Scientist: The binder covers a mostly helical surface of an alphaproteobacterial PAS domain-containing protein, where charged side chains flank a hydrophobic patch.

The target is: MTVPLSDNCRWNAVIGADTALTNKQAGRILAYWNDLRGDRMAPPRSEVDPLDLFDFLPHLAMIKTADRGGDFQFSLIGTGLSKIYGLVTRQMVSQVDCWEPTREALEEGLRLCAAAKAPVHGEWGRMKTLKNVDVDIEVVLLPISEDGAEVSRILGFHIMEI

The starting nanobody is: QVQLQESGGGLVQAGGSLRLSCTTSGLTLRYYGGSWFRQAPGEEREFVGAIRGGSGRTDYADSVKGRFTISRDNAKNTFYLQMNSLKTEDTAVYYCAADRIGGSRTLSLYDYWGQGTQVTVSS

The predicted pose of the binder on its target:
């Protein structure tokens, strides 16, 4: 399922766990998540070890579901993502003071991931950093579940080109 | 320049044991995981097992689970595959591979491969 955003160069799509992504680093993160979950809907948070993702940590965020999937809260944010979102640990995504189309793209992707209980791949062209620098963002959003039924967190991986 | 080199292959009787080593150079194993694949004649390369670089968690193909154990020694930049209770079906060329995350069953994600070492299990 593909959900276009307000601009032709911006979209999020639900993808399968074994989807072949052309960006190799996005593919690595998807494969990691898929191997970790096995045949469950998603792995629990305790199985995601940041040491296994060491080279990717600046590009990762862990985001808790809130308000029964109506909003989300940053729990961890990689240092490379602060250019986009700021220093937002513990902030609700709906309240993040960043460029609005970027926040909207993230919110839509997170809602899609939580509702579909499946990975989301997004390409967000012509976004802006907090310093008003143009950037293209590719994202993979991966569900995390403690009870195997509901998405409790989402692991987000961002690839940025300026 | 990154290189991986397998050693420890050979001929062994069914029911026996063998330990393969994969020595790496040009890598810092702290950030890399490793895996073992094997290929019998006329067949595609298949996953045997993997170990993640950070956590050290292991995963195995069902056909070898309980018989094979992967370990690593970061000080020696070496992965190992301990193979016990060997069967004739385990006869293959064994390859080690490494990538930035490790632990994947997916061949195309691995950046670095060894040249292979032959394991032959006789009845």
């Amino acid at each position: 399922m593909t959900v276009p955003l307000s601009d032709n160069c911006r979209w999020n799509a639900v993808i399968g766990a074994d989807t072949a992504l052309t960006n190799k680093q996005a593919g690595r993160i998807l494969a990691y998540w898929n191997d970790l979950r096995g045949d469950r809907m998603a792995p629990p948070r305790s199985e995601v070890d940041p040491l296994d993702l060491f080279d990717f940590l600046p590009h990762l965020a862990m985001i808790k579901t809130a308000d029964r999937g109506g909003d989300f809260q940053f729990s961890l944010i990689g240092t490379g993502l602060s250019k986009i979102y700021g220093l937002v640990t513990r902030q609700m995504v709906s309240q993040v003071d960043c460029w609005e189309p970027t926040r909207e793209a993230l919110e839509e992707g997170l809602r899609l991931c939580a509702a579909a209980k499946a990975p989301v791949h997004g390409e967000w062209g012509r976004m802006k950093t907090l310093k008003n620098v143009d950037v293209d963002i590719e994202v993979v959003l991966l569900p995390i579940s403690e009870d195997g039924a509901e998405v409790s967190r989402i692991l987000g991986f961002h690839i940025m080109e300026i | 320049q990154v290189q991986l080199q397998e050693s420890g292959g050979g001929l062994v009787q069914a029911g026996g044991s063998l330990r393969l080593s994969c020595t790496t150079s040009g890598l810092t194993l702290r950030y890399y995981g490793g895996s073992w694949f094997r290929q019998a004649p006329g067949e595609e390369r298949e996953f045997v097992g993997a170990i993640r670089g950070g956590s050290g968690r292991t995963d195995y193909a069902d056909s070898v689970k309980g018989r094979f154990t992967i370990s690593r020694d970061n000080a020696k930049n070496t992965f190992y595959l301990q193979m016990n209770s060997l069967k004739t079906e385990d006869t293959a060329v064994y390859y080690c591979a490494a990538d930035r995350i490790g632990g994947s069953r997916t061949l195309s994600l691995y950046d670095y491969w060894g040249q292979g070492t032959q394991v032959t299990v006789s009845s």

What holds them together?

Colleague: All structures and outcomes here are computed predictions, untested by experiment. Numbering each chain sequentially, the binder's CDR3 rests I101 against target R28, Y32 and F56 and forms salt bridges with target K24, R28 and D55. CDR2 hydrogen-bonds to target D52. Each round mutates the best design so far, the parent.

Scientist: Will R30K/R105W let the binder engage more strongly?

Colleague: No, less strongly, by prediction. In the parent, CDR1's R30 has no steady contact and CDR3's R105 only grazes target D35. The variant cannot be placed reliably, and those sparse contacts don't explain why.

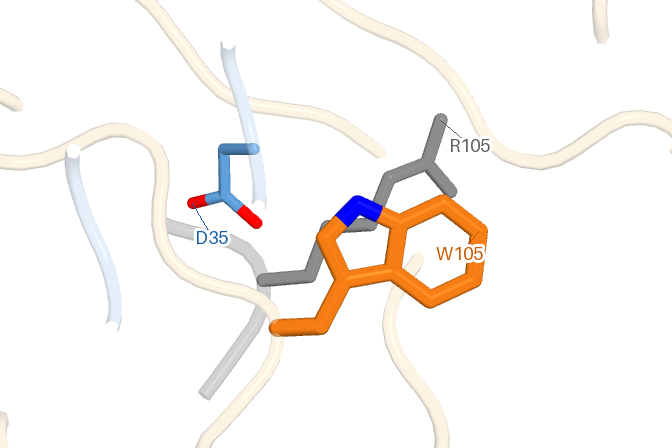
R105W is shown near target D35, with the old side chain gray, the new orange and target residues blue. The close-ups each come from a single predicted structure, whose polar contacts are dashed; only those that persist from model to model count as bonds in the text.

Scientist: If I introduce Y31F/G54A, what happens to binding?

Colleague: Predicted binding decreases, leaving the pose uncertain. CDR1's Y31 lay against target F54, and CDR2's G54 made a backbone hydrogen bond with target D52. Losing the hydroxyl or crowding that backbone could be responsible.

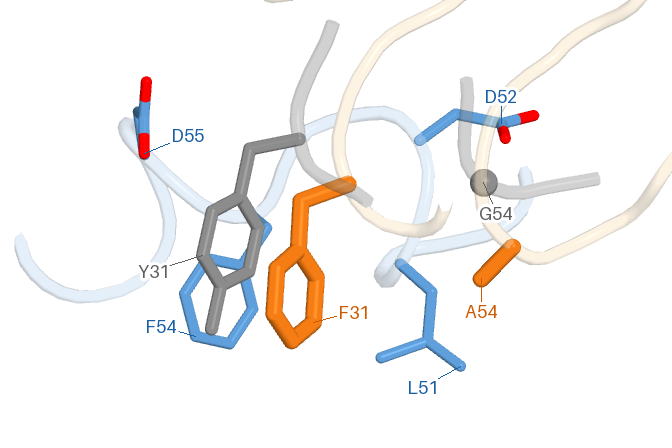
G54A and Y31F are shown with target L51, D52, F54 and D55.

Scientist: Imagine the parent with R100K/I101L/L109G. How would affinity compare?

Colleague: Lower affinity is expected, with no dependable pose. These CDR3 residues all held the target: R100 at D55, I101 at the hydrophobic patch, L109 at R28. Glycine removes a packing side chain and may loosen the loop.

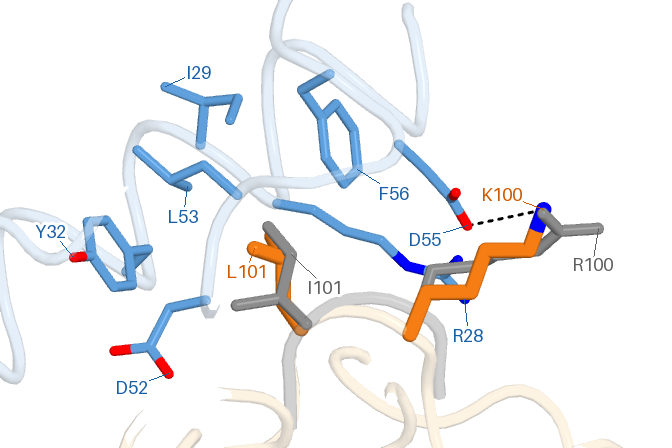
I101L and R100K appear with target R28, Y32, D55 and F56.

Scientist: Does Y31P/G53S/G103P help or hurt?

Colleague: It hurts predicted binding, and the placement is unresolved. Binder Y31 met target F54, G53 had no steady partner, and G103 skimmed target D35. Prolines restrict the backbone and might distort CDR1 or CDR3.

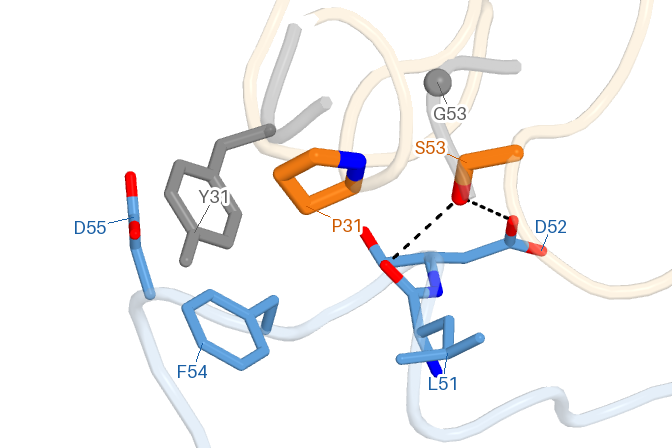
Y31P and G53S appear with target L51, D52, F54 and D55.

Scientist: What happens when the binder carries I101L/G103R?

Colleague: Binding is expected to deteriorate, and no trustworthy pose emerges. Leucine alters the branching against target R28, Y32 and F56. Arginine could complement target D35, but may be too bulky where glycine sat.

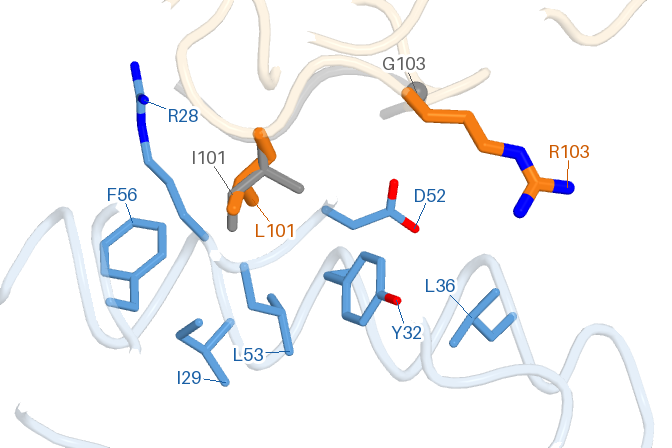
I101L and G103R are drawn with target R28, Y32, L36 and F56.

Scientist: Will R52Q/R100F strengthen engagement?

Colleague: No, modelled engagement weakens, without a settled pose. Binder R52 leaned on target Y32 and D52, while R100 paired with target D55. Removing positive charges beside these acids plausibly costs attraction.

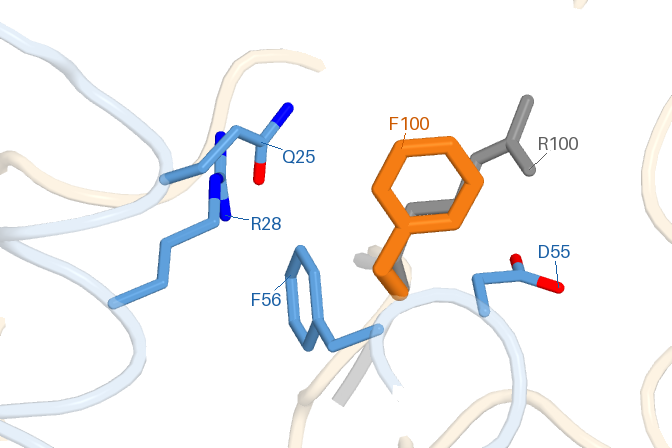
R100F is drawn with target Q25, R28, D55 and F56.

Scientist: Suppose I introduce G53S/D99E/L109I. What does binding do?

Colleague: Predicted binding increases, and this becomes the parent. In CDR2, S53 brushes target L51 and D52. In CDR3, I109 keeps leucine's packing and backbone hydrogen bond with target R28, while E99 loses the salt bridge there.

Elsewhere, binder R57 gains a salt bridge to target E47, I101 reaches target I29, and R105's backbone bonds to target D35, although Y31 leaves target F54. The loops may settle better, but no single mutation can take credit.

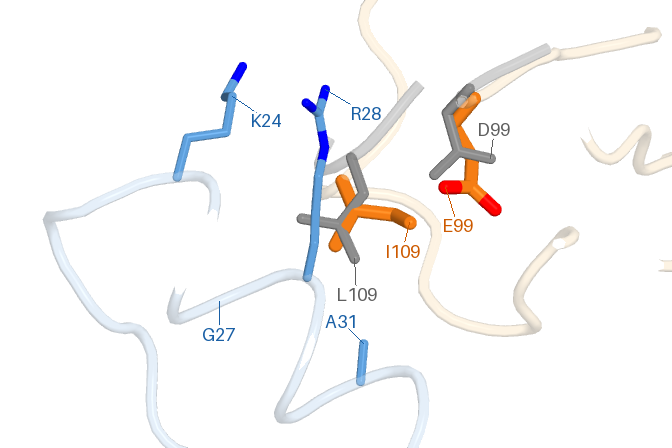
L109I and D99E are shown with target K24, G27, R28 and A31.

Scientist: How would a version differing only by R52N/R57K compare?

Colleague: Its computed affinity is far lower, its placement unclear. These CDR2 arginines met target Y32, D52 and E47. Shorter replacements may not reach, and asparagine also gives up charge beside an acidic surface.

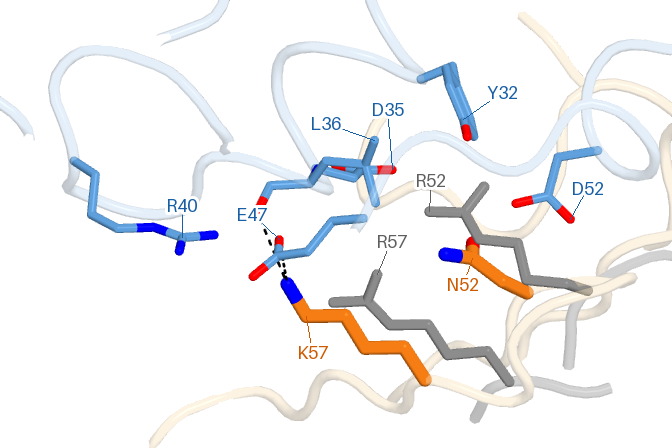
R52N and R57K are shown with target Y32, D35, E47 and D52.

Scientist: Is R57K/D111N a help or a hindrance?

Colleague: A predicted hindrance. Binder K57 only grazes target E47, losing the salt bridge. In CDR3, D111 bridged target K24 and R28, whereas neutral N111 merely hydrogen-bonds to K24. That basic pair probably prefers an acid.

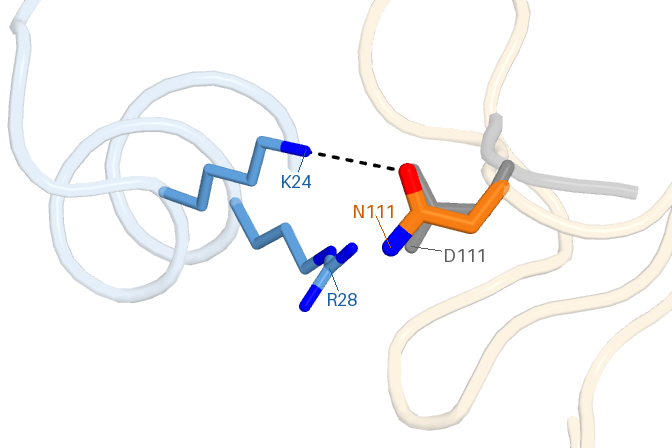
D111N appears with target K24 and R28.

Scientist: What becomes of binding with S104I/T106D?

Colleague: It is predicted to improve, and both CDR3 mutations carry forward. Binder I104 trades serine's hydrogen bond to target D35 for packing against A31, Y32 and D35, plausibly burying more nonpolar surface. Binder D106 touches target A31 more lightly than threonine did.

Binder R52 gains a salt bridge to target D52 and Y31 regains target F54, though R57 loses its bridge and D59 approaches the target's like-charged D35.

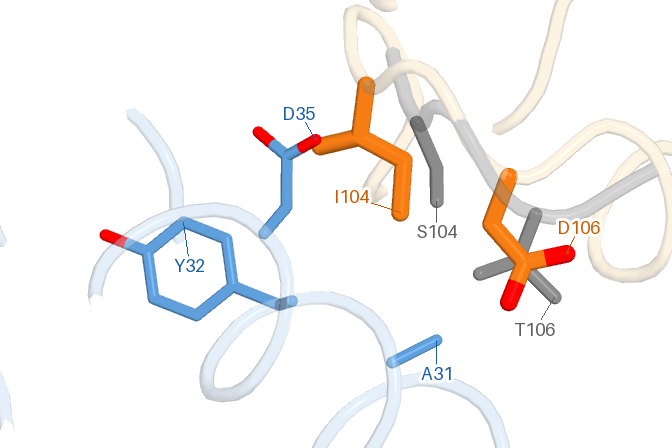
S104I and T106D appear with target A31, Y32 and D35.

Scientist: Will S55G/I101L give a stronger hold?

Colleague: No, a weaker one is predicted. CDR2's S55 hydrogen-bonded to target D52 through backbone and side chain; glycine instead makes a backbone bond to target D49. Binder L101 loses target L53. Restoring binder R57's bridge to E47 apparently cannot compensate.

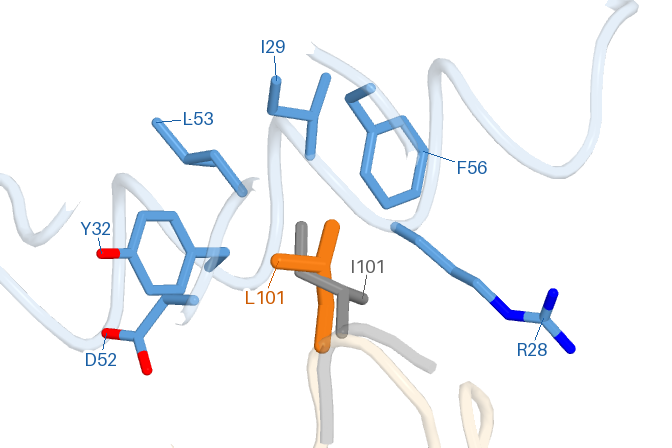
I101L is drawn with target I29, Y32, L53 and F56.

Scientist: Say I introduce R100K/I104S/I109L. What follows?

Colleague: Predicted binding drops sharply. Binder K100 preserves the bridge to target D55, but S104 gives up target A31 and Y32, and L109 keeps only its backbone bond to target R28. Binder E99 and I101 also lose some packing, so a looser fit seems the likely cause.

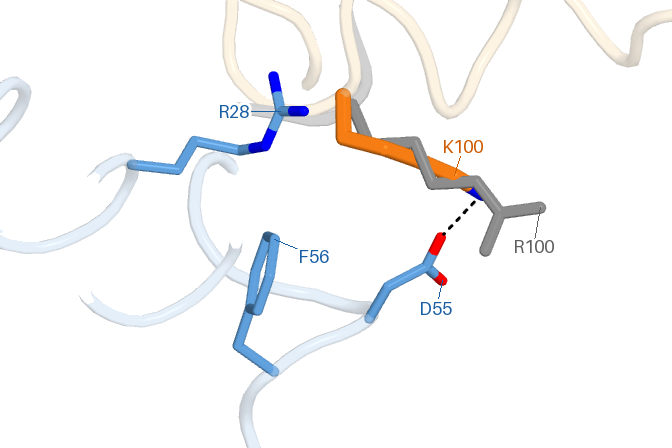
R100K is drawn with target R28, D55 and F56.

Scientist: Picture the parent with just E99D/I104S. How does affinity compare?

Colleague: Modelled affinity is far lower. Binder D99 still bridges target R28, while S104 exchanges packing for a hydrogen bond to target D35. Binder R52 loses its bridges to target D35 and D52, and Y31 leaves target F54. Both rounds restoring serine fare badly, suggesting that I104 matters, though neither isolates it.

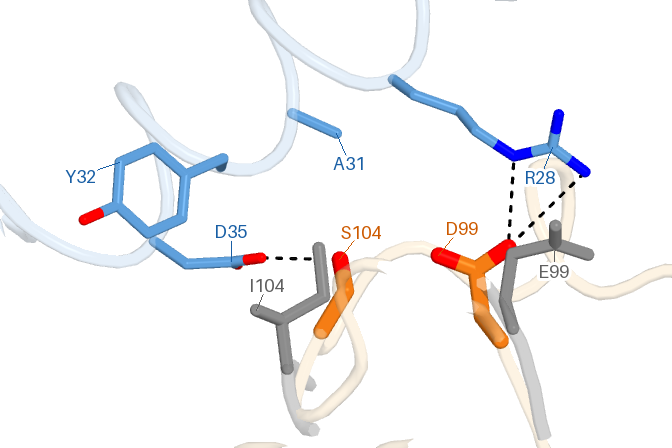
I104S and E99D are shown with target R28, A31, Y32 and D35.

Scientist: Does S55E/I101L help or hurt?

Colleague: It hurts greatly in the prediction. Binder L101 keeps isoleucine's partners this time, but E55 loses serine's hold on target D49 and D52, and neighboring G54 loses its backbone bond. Binder S53 gains a hydrogen bond to D52, yet those acids probably repel the glutamate.

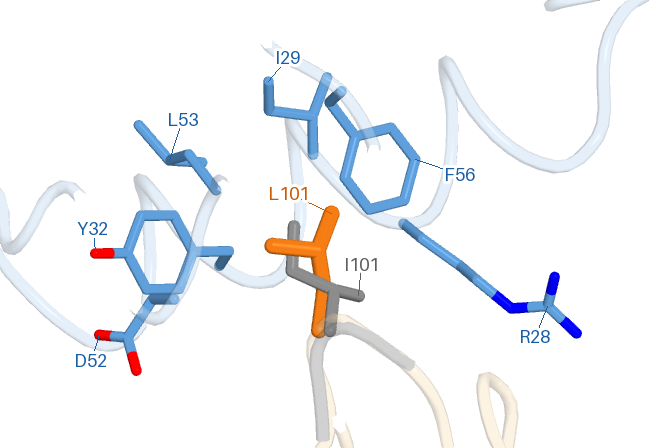
I101L is shown with target R28, I29, Y32, L53 and F56.

Scientist: How does binding respond to L29F/R57K?

Colleague: It is expected to improve, making this the parent. CDR1's position 29 has no steady target contact before or after. Binder K57 drops arginine's faint contact with target L36 and E47, and Y31 leaves target F54. The contacts don't explain the gain.

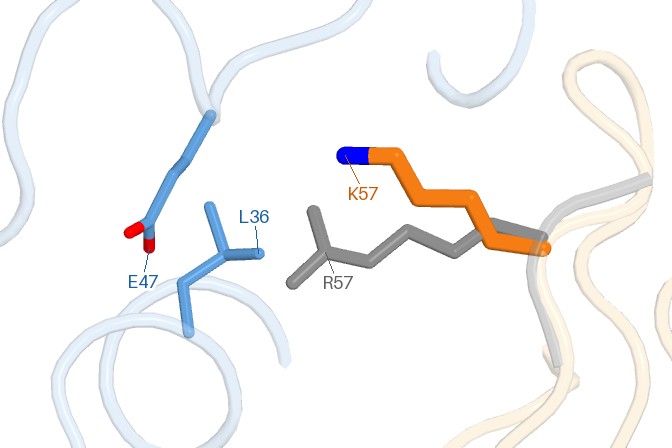
R57K appears with target L36 and E47.

Scientist: Will R105P/D111P make the binder engage more strongly?

Colleague: No, far less strongly, by prediction, with no reliable pose. Binder R105's backbone bonded to target D35, and D111 bridged target K24 and R28. Proline lacks both an amide hydrogen and a charge, so it could break both attachments.

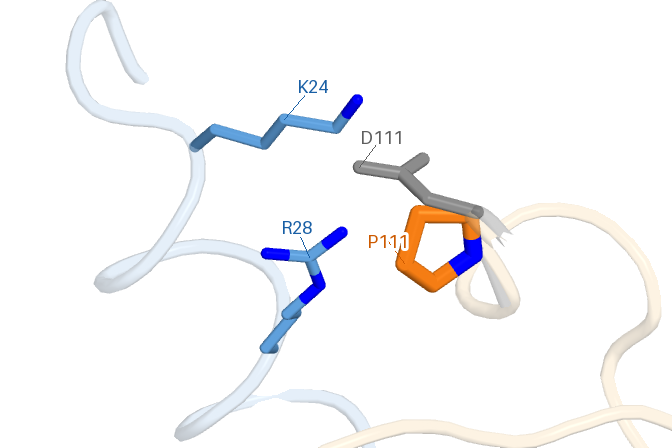
D111P, laid onto the parent's pose, appears with target K24 and R28.

Scientist: If I introduce I101F/I109Y, what happens?

Colleague: Computed binding falls steeply. Binder F101 meets the same residues as isoleucine. Y109 lies against target G27, R28 and A31, swapping the backbone bond with R28 for a bond to G27's backbone. Binder R52 loses its salt bridges, so the larger rings may displace the binder.

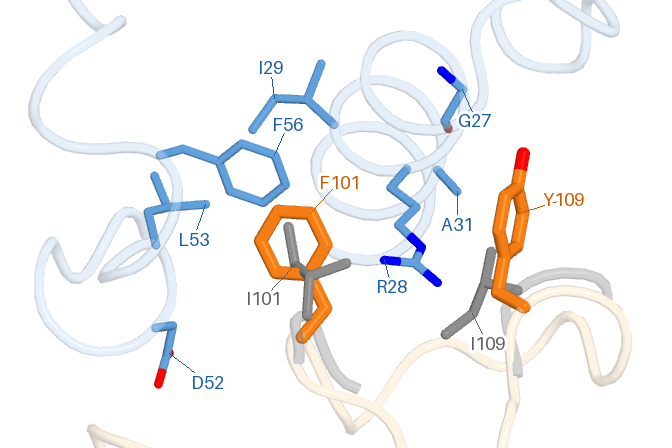
I101F and I109Y are drawn with target G27, R28, A31, L53 and F56.

Scientist: Which design comes out best?

Colleague: The one carrying L29F/G53S/R57K/D99E/S104I/T106D/L109I. It is predicted to bind far better than the start, with moderate confidence in its interface.

Its sequence is: QVQLQESGGGLVQAGGSLRLSCTTSGLTFRYYGGSWFRQAPGEEREFVGAIRSGSGKTDYADSVKGRFTISRDNAKNTFYLQMNSLKTEDTAVYYCAAERIGGIRDLSIYDYWGQGTQVTVSS

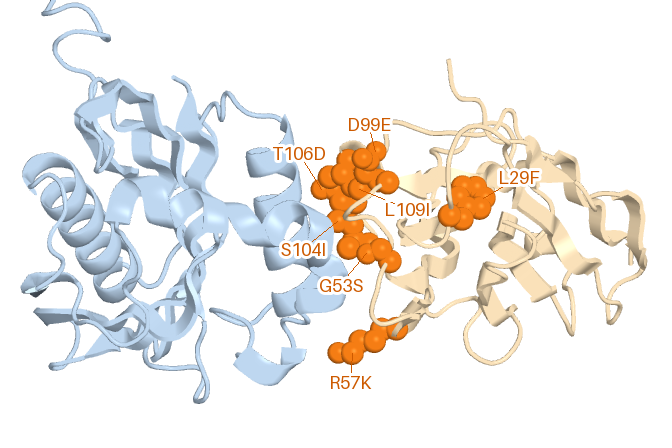
The final complex shows the target in pale blue and the binder in pale orange, with side chains that differ from the start as orange spheres.

Scientist: What does this target want from a binder?

Colleague: The predictions favor branched hydrophobic side chains in CDR3: I101 on the target patch around I29, Y32, L53 and F56, I104 against target A31 and Y32, and I109 against target R28. Around these, they favor complementary charges: acids at binder 99 and 111 for target R28 and K24, a positive residue at 100 for target D55, and arginine at 52 for target D35 and D52. Small residues at binder 54 and 55, glycine and serine, supply hydrogen bonds to target D52.

Because mutations came in groups, individual preferences remain inferences. Still, the predictions argue against loop prolines, an acid at binder 55, serine at 104, neutralizing 52 or 111, and aromatic rings at 101 and 109 together.